# Designing a minibinder against an Ectocarpus HIT domain protein

A tryptophan on a short helix stands out at this site on a HIT domain-containing protein from Ectocarpus. Around it lie hydrophobic side chains, acidic loop residues and several arginines.

Target sequence: MTSGIESEYSIGSQPFGHYKETPPVPIENIKGFRVGRDGWKEVFHLFFKNCDHPALQDQIYFQDERFMVIYDGYPKARHHLLLMPRPSFLDVIRPSDLRREHLSALRQMHALGRAVAEGLSQQGIGEIRIGVHAVPSMEPLHMHIISQDFDSERMRMPRHWNIFTTDIFLEPAWIEEMLERHGCLQLDMER

Starting minibinder: MSEELKELIKELIELLKSMKKKGSPNAKEIRRLRELIRKIKKESDDPDVFLKVINIILKFLISN

The two are predicted to dock like this:
């Protein structure tokens, strides 16, 4: 069965459905759902609260009792998923809030990310990267599972400055090592 | 720290200063930034060196 702390998510099997190639629908464009000015921190909680709502099922790639994997409503690559721990399993707002006590949950999050990426590779999707943005635009904590078909040459406007940092992923293995070494990531967010 | 690593970090800082002064970096500068980060990671397998690089970048992004 499972090997304890390693993972309940198998690599090399395909427990996940096919990636839906039609454009995702942002939750604010789905009838009955609205986000205010704080949408950047409301959207994921709407998914958690309404995870069984029929209108959201086309935007959910996978879910179980610990995680949800959704299509990014504003994808930055042809294939772009967001892996989100449910607050009941891991209640962390941003990467700088991670502590050593979160390692077990983070390792399971990483294992799910690897399994999803392997499933996408078996569907013929090209190179997939898994990571957490150092300067996230959304809350709470989430992991990107994203194809590498977008080029940095698309960045041309000041309002796209944050897009620069999409190539500065905090890889899950690096995060795990920093938590083991230092108990936190030691990011200088207030300087 | 090796002399090559020191030079790479110096070049990173100079590039970030140039990009911030312009306000909107171009594709060549973005490719150079990625290359510098890659070279720094190749020059050292110490994850604390990568932390230093991240914090240098954060300082330029947040201070503006």
């Amino acid at each position: 069965m499972t090997s304890g702390i390693e993972s309940e998510y198998s690599i090399g099997s395909q427990p996940f459905g096919h990636y839906k190639e039609t454009p995702p629908v942002p939750i604010e464009n789905i009838k009955g759902f609205r986000v205010g000015r704080d949408g950047w921190k409301e959207v994921f909680h709407l998914f958690f609260k309404n995870c069984d709502h029929p209108a959201l099922q086309d935007q959910i790639y996978f879910q179980d009792e610990r995680f949800m994997v959704i299509y990014d409503g504003y994808p930055k690559a042809r294939h772009h998923l967001l892996l989100m721990p449910r607050p009941s399993f891991l209640d962390v707002i941003r990467p700088s809030d991670l502590r050593r006590e979160h390692l077990s949950a983070l390792r399971q999050m990483h294992a799910l990310g690897r399994a999803v990426a392997e499933g996408l590779s078996q569907q013929g999707i090209g190179e997939i990267r898994i990571g957490v943005h150092a300067v996230p635009s959304m809350e709470p904590l989430h992991m990107h599972i994203i194809s590498q078909d977008f080029d940095s040459e698309r960045m041309r406007m000041p309002r796209h400055w944050n897009i620069f940092t999409t190539d500065i992923f905090l890889e899950p293995a690096w995060i795990e090592e920093m938590l083991e070494r230092h108990g936190c990531l030691q990011l200088d967010m207030e300087r | 720290m090796s002399e090559e690593l020191k030079e790479l970090i110096k070049e990173l800082i100079e590039l970030l200063k140039s990009m911030k002064k312009k306000g909107s970096p171009n594709a060549k500068e973005i490719r150079r930034l990625r290359e510098l980060i890659r070279k720094i990671k190749k020059e050292s397998d110490d994850p604390d060196v990568f932390l230093k690089v991240i914090n240098i970048i954060l300082k330029f992004l947040i201070s503006n």

All structures and changes in binding described here were computed, and none was checked by measurement.

The binder had 64 residues, so every residue numbered above 100 belongs to the target. Initially, the binder's third helix laid Phe50, Leu51 and Ile54 against that tryptophan, Trp174, while Asp46 and Asp48 formed salt bridges with Arg181. Each design was made from the best one so far, called the parent, and compared with it.

## 1. I57Q

Ile57, in the binder's third helix, rested against target Ile168. Replacing it with glutamine was predicted to be advantageous, and this design became the parent.

Gln57 kept the contact, and binder Ile54 and Leu58 now reached Ile168 too. Glutamine may have let the helix settle more closely against this loop, although its amide had no evident partner in this model.

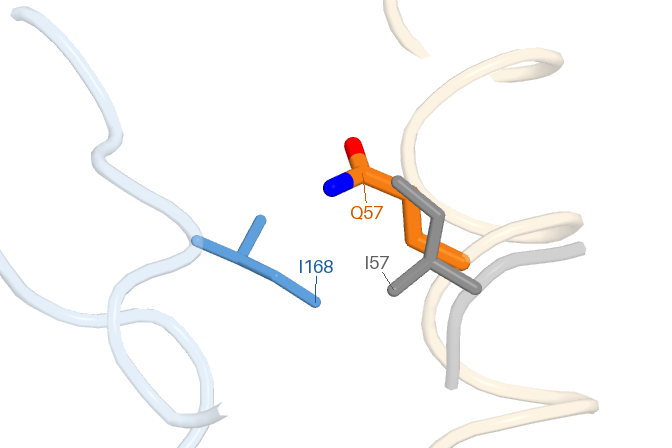
The I57Q mutation beside Ile168, with the old side chain in gray, the new one in orange and the target in blue. Each close-up shows one of several predicted models, with close polar atoms joined by dashes; the text goes by what most predictions agree on, which may be fewer bonds.

## 2. F50K and S63L

Phe50, early in the third helix, lay against target Trp174, while Ser63 in the binder's tail had no lasting contact. With lysine and leucine in their places, predicted affinity rose, and both mutations were carried forward.

Lys50 still touched Trp174, but also reached Asp167 and formed a salt bridge with Glu171. Leu63 only grazed Arg159. The binder repositioned, and in this new parent Gln57 hydrogen-bonded to Asn162, Thr166 and the backbone of Asp167. Lysine's hydrocarbon stem and charged tip plausibly suited an aromatic ring bordered by acids, though the two mutations were not separated.

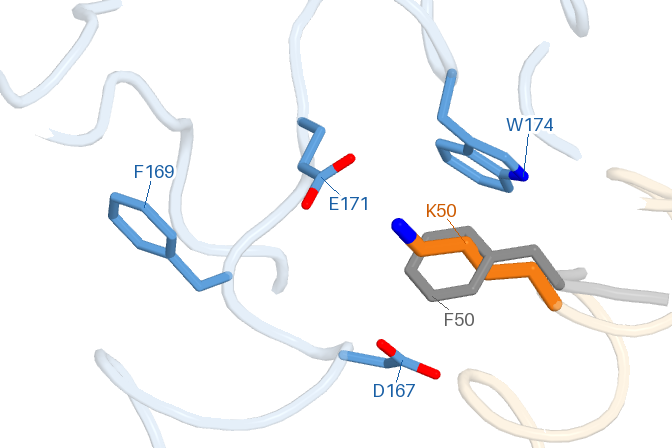
F50K with target Asp167, Phe169, Glu171 and Trp174.

## 3. K50N

Binder Lys50, which spanned Asp167, Glu171 and Trp174, was changed to asparagine. The result was a poorer predicted binder, and the parent was kept.

Asn50 touched Trp174 and hydrogen-bonded to Asp167, but the salt bridge was gone. Since this mutation came alone, it suggested that a short, neutral amide could not replace lysine's reach and charge.

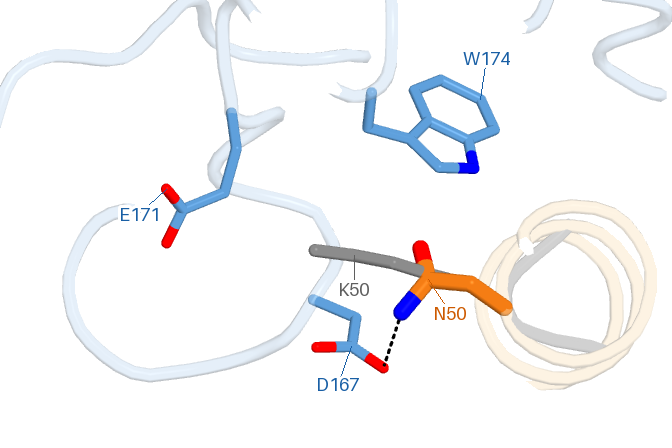
K50N with target Asp167, Glu171 and Trp174.

## 4. P25L and L58K

Pro25, in the loop after the binder's first helix, touched target Pro158. Leu58 in the third helix sat against Ile168 and Leu187. Mutating them to leucine and lysine, respectively, was predicted to destabilize the complex, so neither change was retained.

Leu25 lost touch with the target. Lys58 left its hydrophobic partners for Val135 and a hydrogen bond to the Asp188 backbone, and Gln57 lost its bond to Thr166. A charge among nonpolar groups may have been costly, but losing the proline could also have contributed.

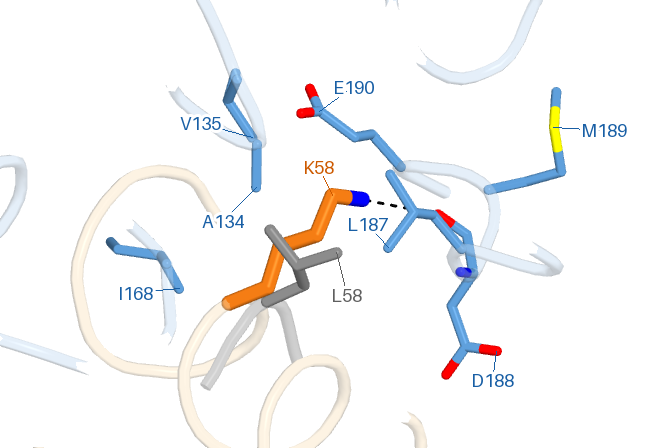
L58K with target residues including Val135, Ile168, Leu187 and Asp188.

## 5. Q57N

Binder Gln57 hydrogen-bonded to Asn162, Thr166 and the Asp167 backbone, and leaned on Ile168. When it was shortened to asparagine, predicted affinity fell sharply. The parent stayed.

Asn57 merely brushed the target loop and made none of those hydrogen bonds. Binder Lys50 also lost Asp167, and Leu61 lost Val135. The amide was the same but its linker was one methylene shorter, so reach was probably decisive.

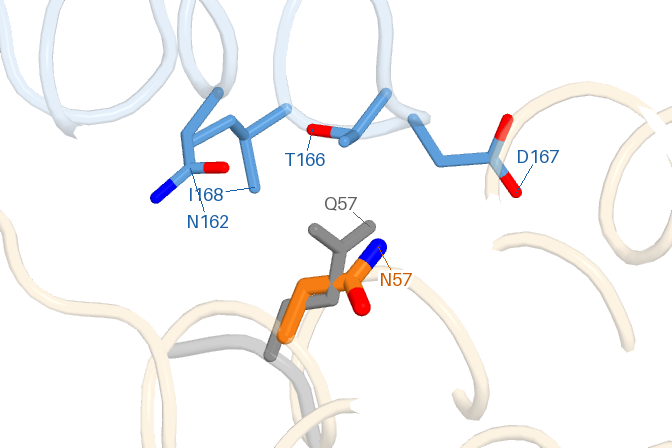
Q57N with target Asn162, Thr166, Asp167 and Ile168.

## 6. K50R and Q57E

Lys50, the partner of target Glu171, became arginine, and Gln57, hydrogen-bonded to the loop around Thr166, became glutamate. This design was predicted to bind far worse and was discarded.

Arg50 formed salt bridges with Asp167 and Glu171 and a hydrogen bond to the Phe169 backbone. Glu57 kept a bond to the Asp167 backbone, but lost Asn162 and Thr166 and placed its negative charge near the Asp167 carboxylate. That repulsion was the likelier cause, although arginine was never tested alone at position 50.

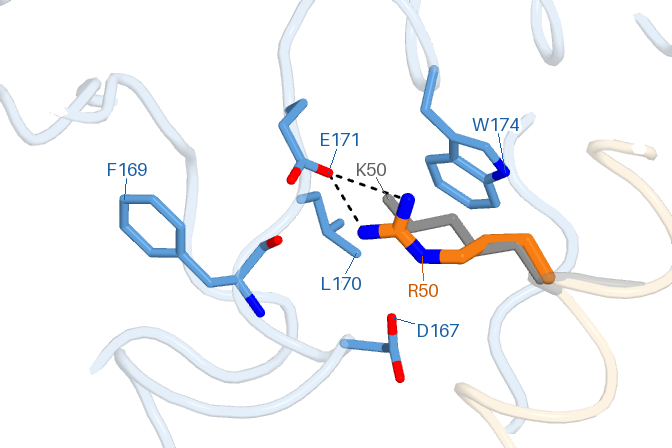
K50R with target residues including Asp167, Phe169, Glu171 and Trp174.

## 7. K41N and K50V

Lys41, in the binder's second helix, paired with target Asp167 while lying near the positive Arg129. Lys50 paired with Glu171. Changing the first to asparagine and the second to valine was predicted to be damaging, and the parent was unchanged.

Asn41 made no persistent contact, and Val50 touched only Trp174. The binder moved, gaining hydrophobic contacts with Ile168 and Met189. These apparently did not compensate for removing positive charge from an acidic surface.

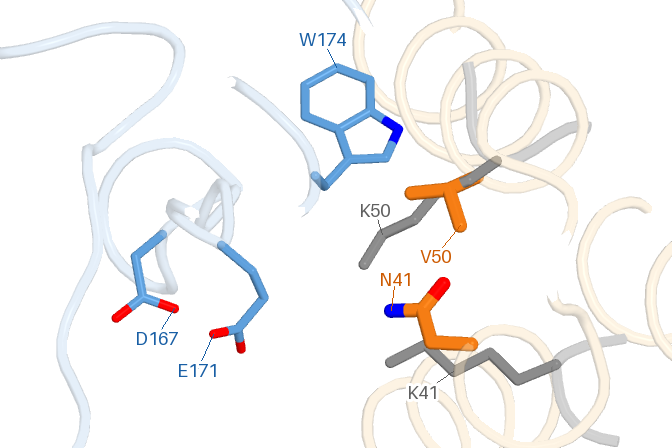
K50V and K41N with target Asp167, Glu171 and Trp174.

## 8. N26Y and L58K

Asn26, a binder loop residue with no regular target partner, became tyrosine. Leu58, against Ile168 and Leu187, again became lysine. The design was a poorer predicted binder and was set aside.

Tyr26 did not engage the target either, while Lys58 once more turned to Val135 and the Asp188 backbone. The same outcome with a different companion mutation strengthened the inference that lysine was a poor fit at position 58.

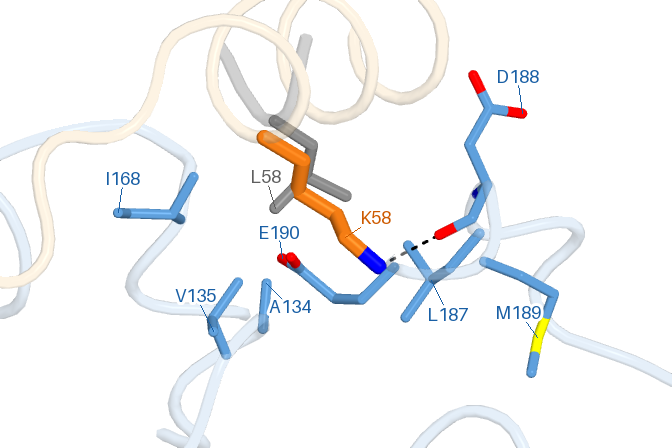
L58K with nearby target residues, among them Val135, Ile168, Leu187 and Asp188.

## 9. K50S and Q57D

Serine replaced binder Lys50, which touched Trp174 and paired with Glu171, and aspartate replaced Gln57, which bonded to Asn162, Thr166 and Asp167. The mutations were predicted to destabilize the complex greatly and were dropped.

The binder sat differently, with Ser50 touching only Trp174 and Asp57 only Ile168. Both side chains were probably too short for the former polar partners, and aspartate added negative charge near an acidic loop. Their separate costs were unknown.

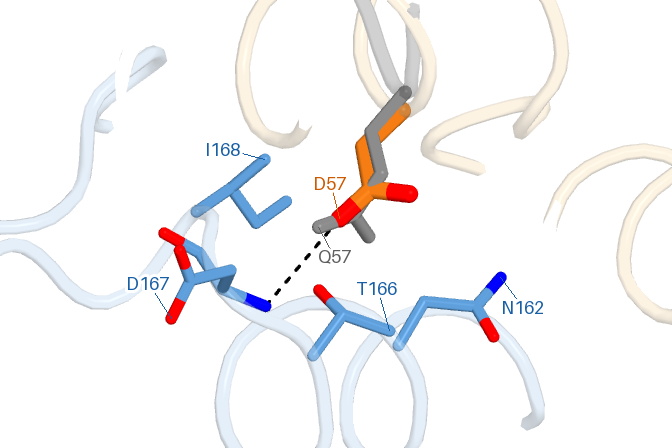
Q57D with target Asn162, Thr166, Asp167 and Ile168.

## 10. P47Y and L61A

Pro47 began the binder's third helix, touching Glu177 and Arg181 and making a backbone hydrogen bond to Trp174. Leu61 in the tail touched Val135. With tyrosine at 47 and alanine at 61, predicted affinity dropped steeply, so the parent remained.

Tyr47 preserved those contacts and also lay against Trp174, but the salt bridge between binder Asp46 and Arg181 disappeared. Ala61 no longer reached the target. Either losing a proline suited to starting a helix or removing hydrophobic bulk from the tail could have been responsible.

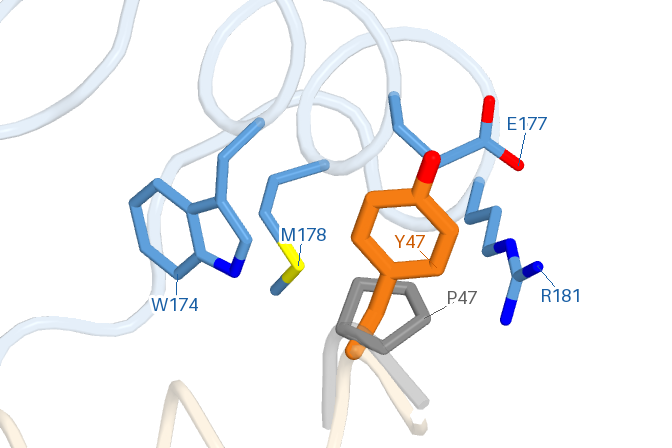
P47Y with target Trp174, Glu177, Met178 and Arg181.

## 11. L61F

Binder Leu61, against target Val135, was enlarged to phenylalanine. The mutation was predicted to be tolerated, with no clear gain, and was not adopted.

Phe61 touched Ile163 and Ile168 instead. One hydrophobic contact surface seemed to substitute for another, suggesting some freedom in side-chain shape here.

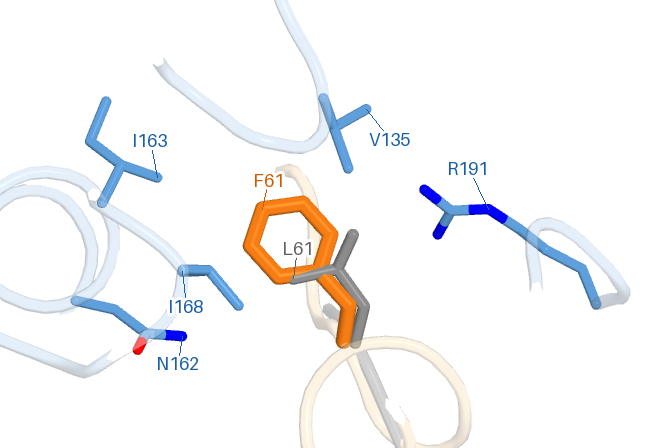
L61F with target residues including Val135, Ile163 and Ile168.

## 12. I37R and V53Y

Ile37 in the binder's second helix touched target Thr166, and Val53 in the third touched Asp167. Changing them to arginine and tyrosine, respectively, gave a much poorer predicted binder, which did not replace the parent.

Arg37 formed a salt bridge with Asp167 but came near the positive Arg129, and binder Lys41 lost its own bridge to Asp167. Tyr53 had no stable contact. The ring may have been too large for valine's place, but this design alone could not apportion the loss.

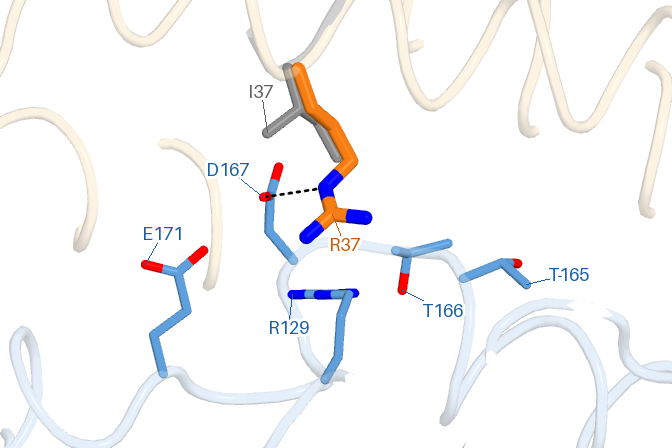
I37R with target residues including Arg129, Thr166 and Asp167, the old binder overlaid on the new pose.

## 13. L33F and L63Q

Leu33 in the binder's second helix, which touched Thr166, became phenylalanine. Leu63, which grazed Arg159, became glutamine. Predicted affinity was essentially unchanged, and the parent was retained.

Phe33 reached Trp161 as well as Thr166, and Gln63 hydrogen-bonded to the Asp188 backbone. Meanwhile, binder Pro25, Arg34 and Ile37 lost contacts, so gains and losses may have balanced.

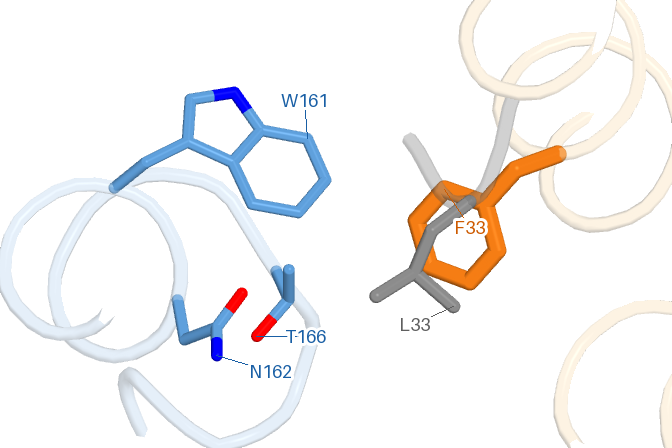
L33F with target Trp161, Asn162 and Thr166.

## 14. V53R and Q57K

Val53, against target Asp167, became arginine, and Gln57, hydrogen-bonded to the same loop, became lysine. The pair was predicted to be severely damaging and was rejected.

The modelling produced no reliable arrangement of the complex, so contacts could not explain the result. A nearby acid evidently did not guarantee that added positive charges would help.

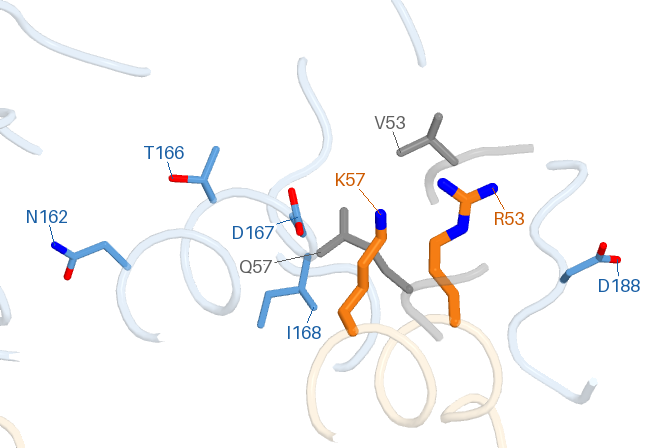
Q57K and V53R with target residues including Asn162, Thr166, Asp167 and Ile168.

## 15. L63M

Leu63 in the binder's tail, in only marginal contact with Arg159, was mutated to methionine. The design was predicted to bind about as well as the parent, which was kept.

Met63 found no consistent partner, as might be expected of a position contributing little in this parent.

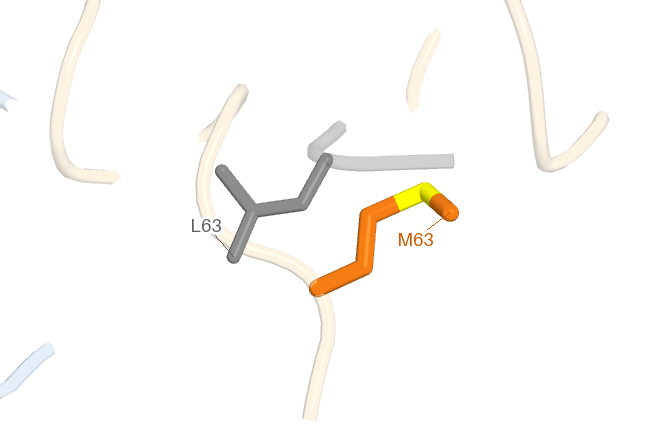
L63M with the old binder overlaid on the new pose and no target residue near enough to draw.

## 16. I37R and L58I

Binder Ile37, against Thr166, became arginine, and Leu58, against Ile168 and Leu187, became isoleucine. Together they were predicted to stabilize the complex, and the design became the new parent.

Arg37 kept the Thr166 contact, hydrogen-bonded to the Thr165 backbone and formed a salt bridge with Asp167. Ile58 touched Ala134, Val135, Leu187 and Arg191, with a backbone hydrogen bond to the last. Gln57 gained a bond to the Asp167 side chain.

Arginine plausibly complemented the acidic loop while isoleucine fitted the hydrophobic patch, but neither was tested alone. The contrast with design 12 suggested that V53Y had been the liability there, or that Arg37 depended on its surroundings.

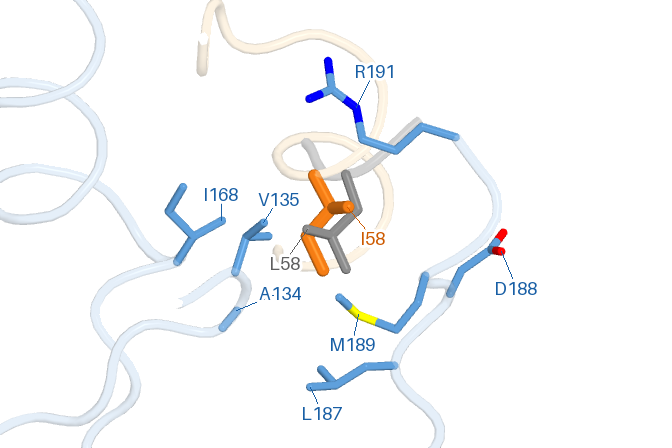
L58I with target residues including Ala134, Val135, Leu187 and Arg191.

## What the target wanted from a binder

Design 16 was the best overall. It carried I37R, F50K, I57Q, L58I and S63L, had a confidently modelled interface and was predicted to bind far better than the starting design.

Final sequence: MSEELKELIKELIELLKSMKKKGSPNAKEIRRLRELRRKIKKESDDPDVKLKVINIQIKFLILN

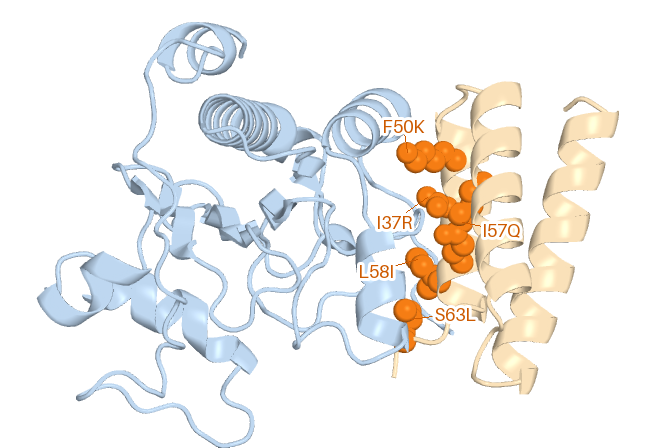
The final complex, with the target in pale blue, the binder in pale orange and side chains that differ from the start as orange spheres.

The predictions favored a binder whose third helix carried most of the interface. Leu51 and Ile54 covered target Trp174, Asn55 bonded to the backbone of Gln186 and Asp188, and Asp46 and Asp48 paired with Arg181. These binder positions were never varied, so their importance was inferred from contacts alone.

Around the target's acidic loop, the predictions favored long polar side chains: glutamine at 57 to reach Asp167, lysine at 50 to span Trp174 and Glu171 and, alongside Ile58, arginine at 37. They favored hydrophobic residues toward Val135, Ile168 and Leu187, with isoleucine at 58 and leucine or phenylalanine at 61. Position 63 appeared permissive in the parent where it was varied.

The clearest changes to avoid were shortening Gln57 and replacing Lys50 with a short, neutral residue. With less certainty, because they came in pairs, the predictions also disfavored a charge at 57, lysine at 58, a large replacement for Val53, and the combined loss of Pro47 and Leu61.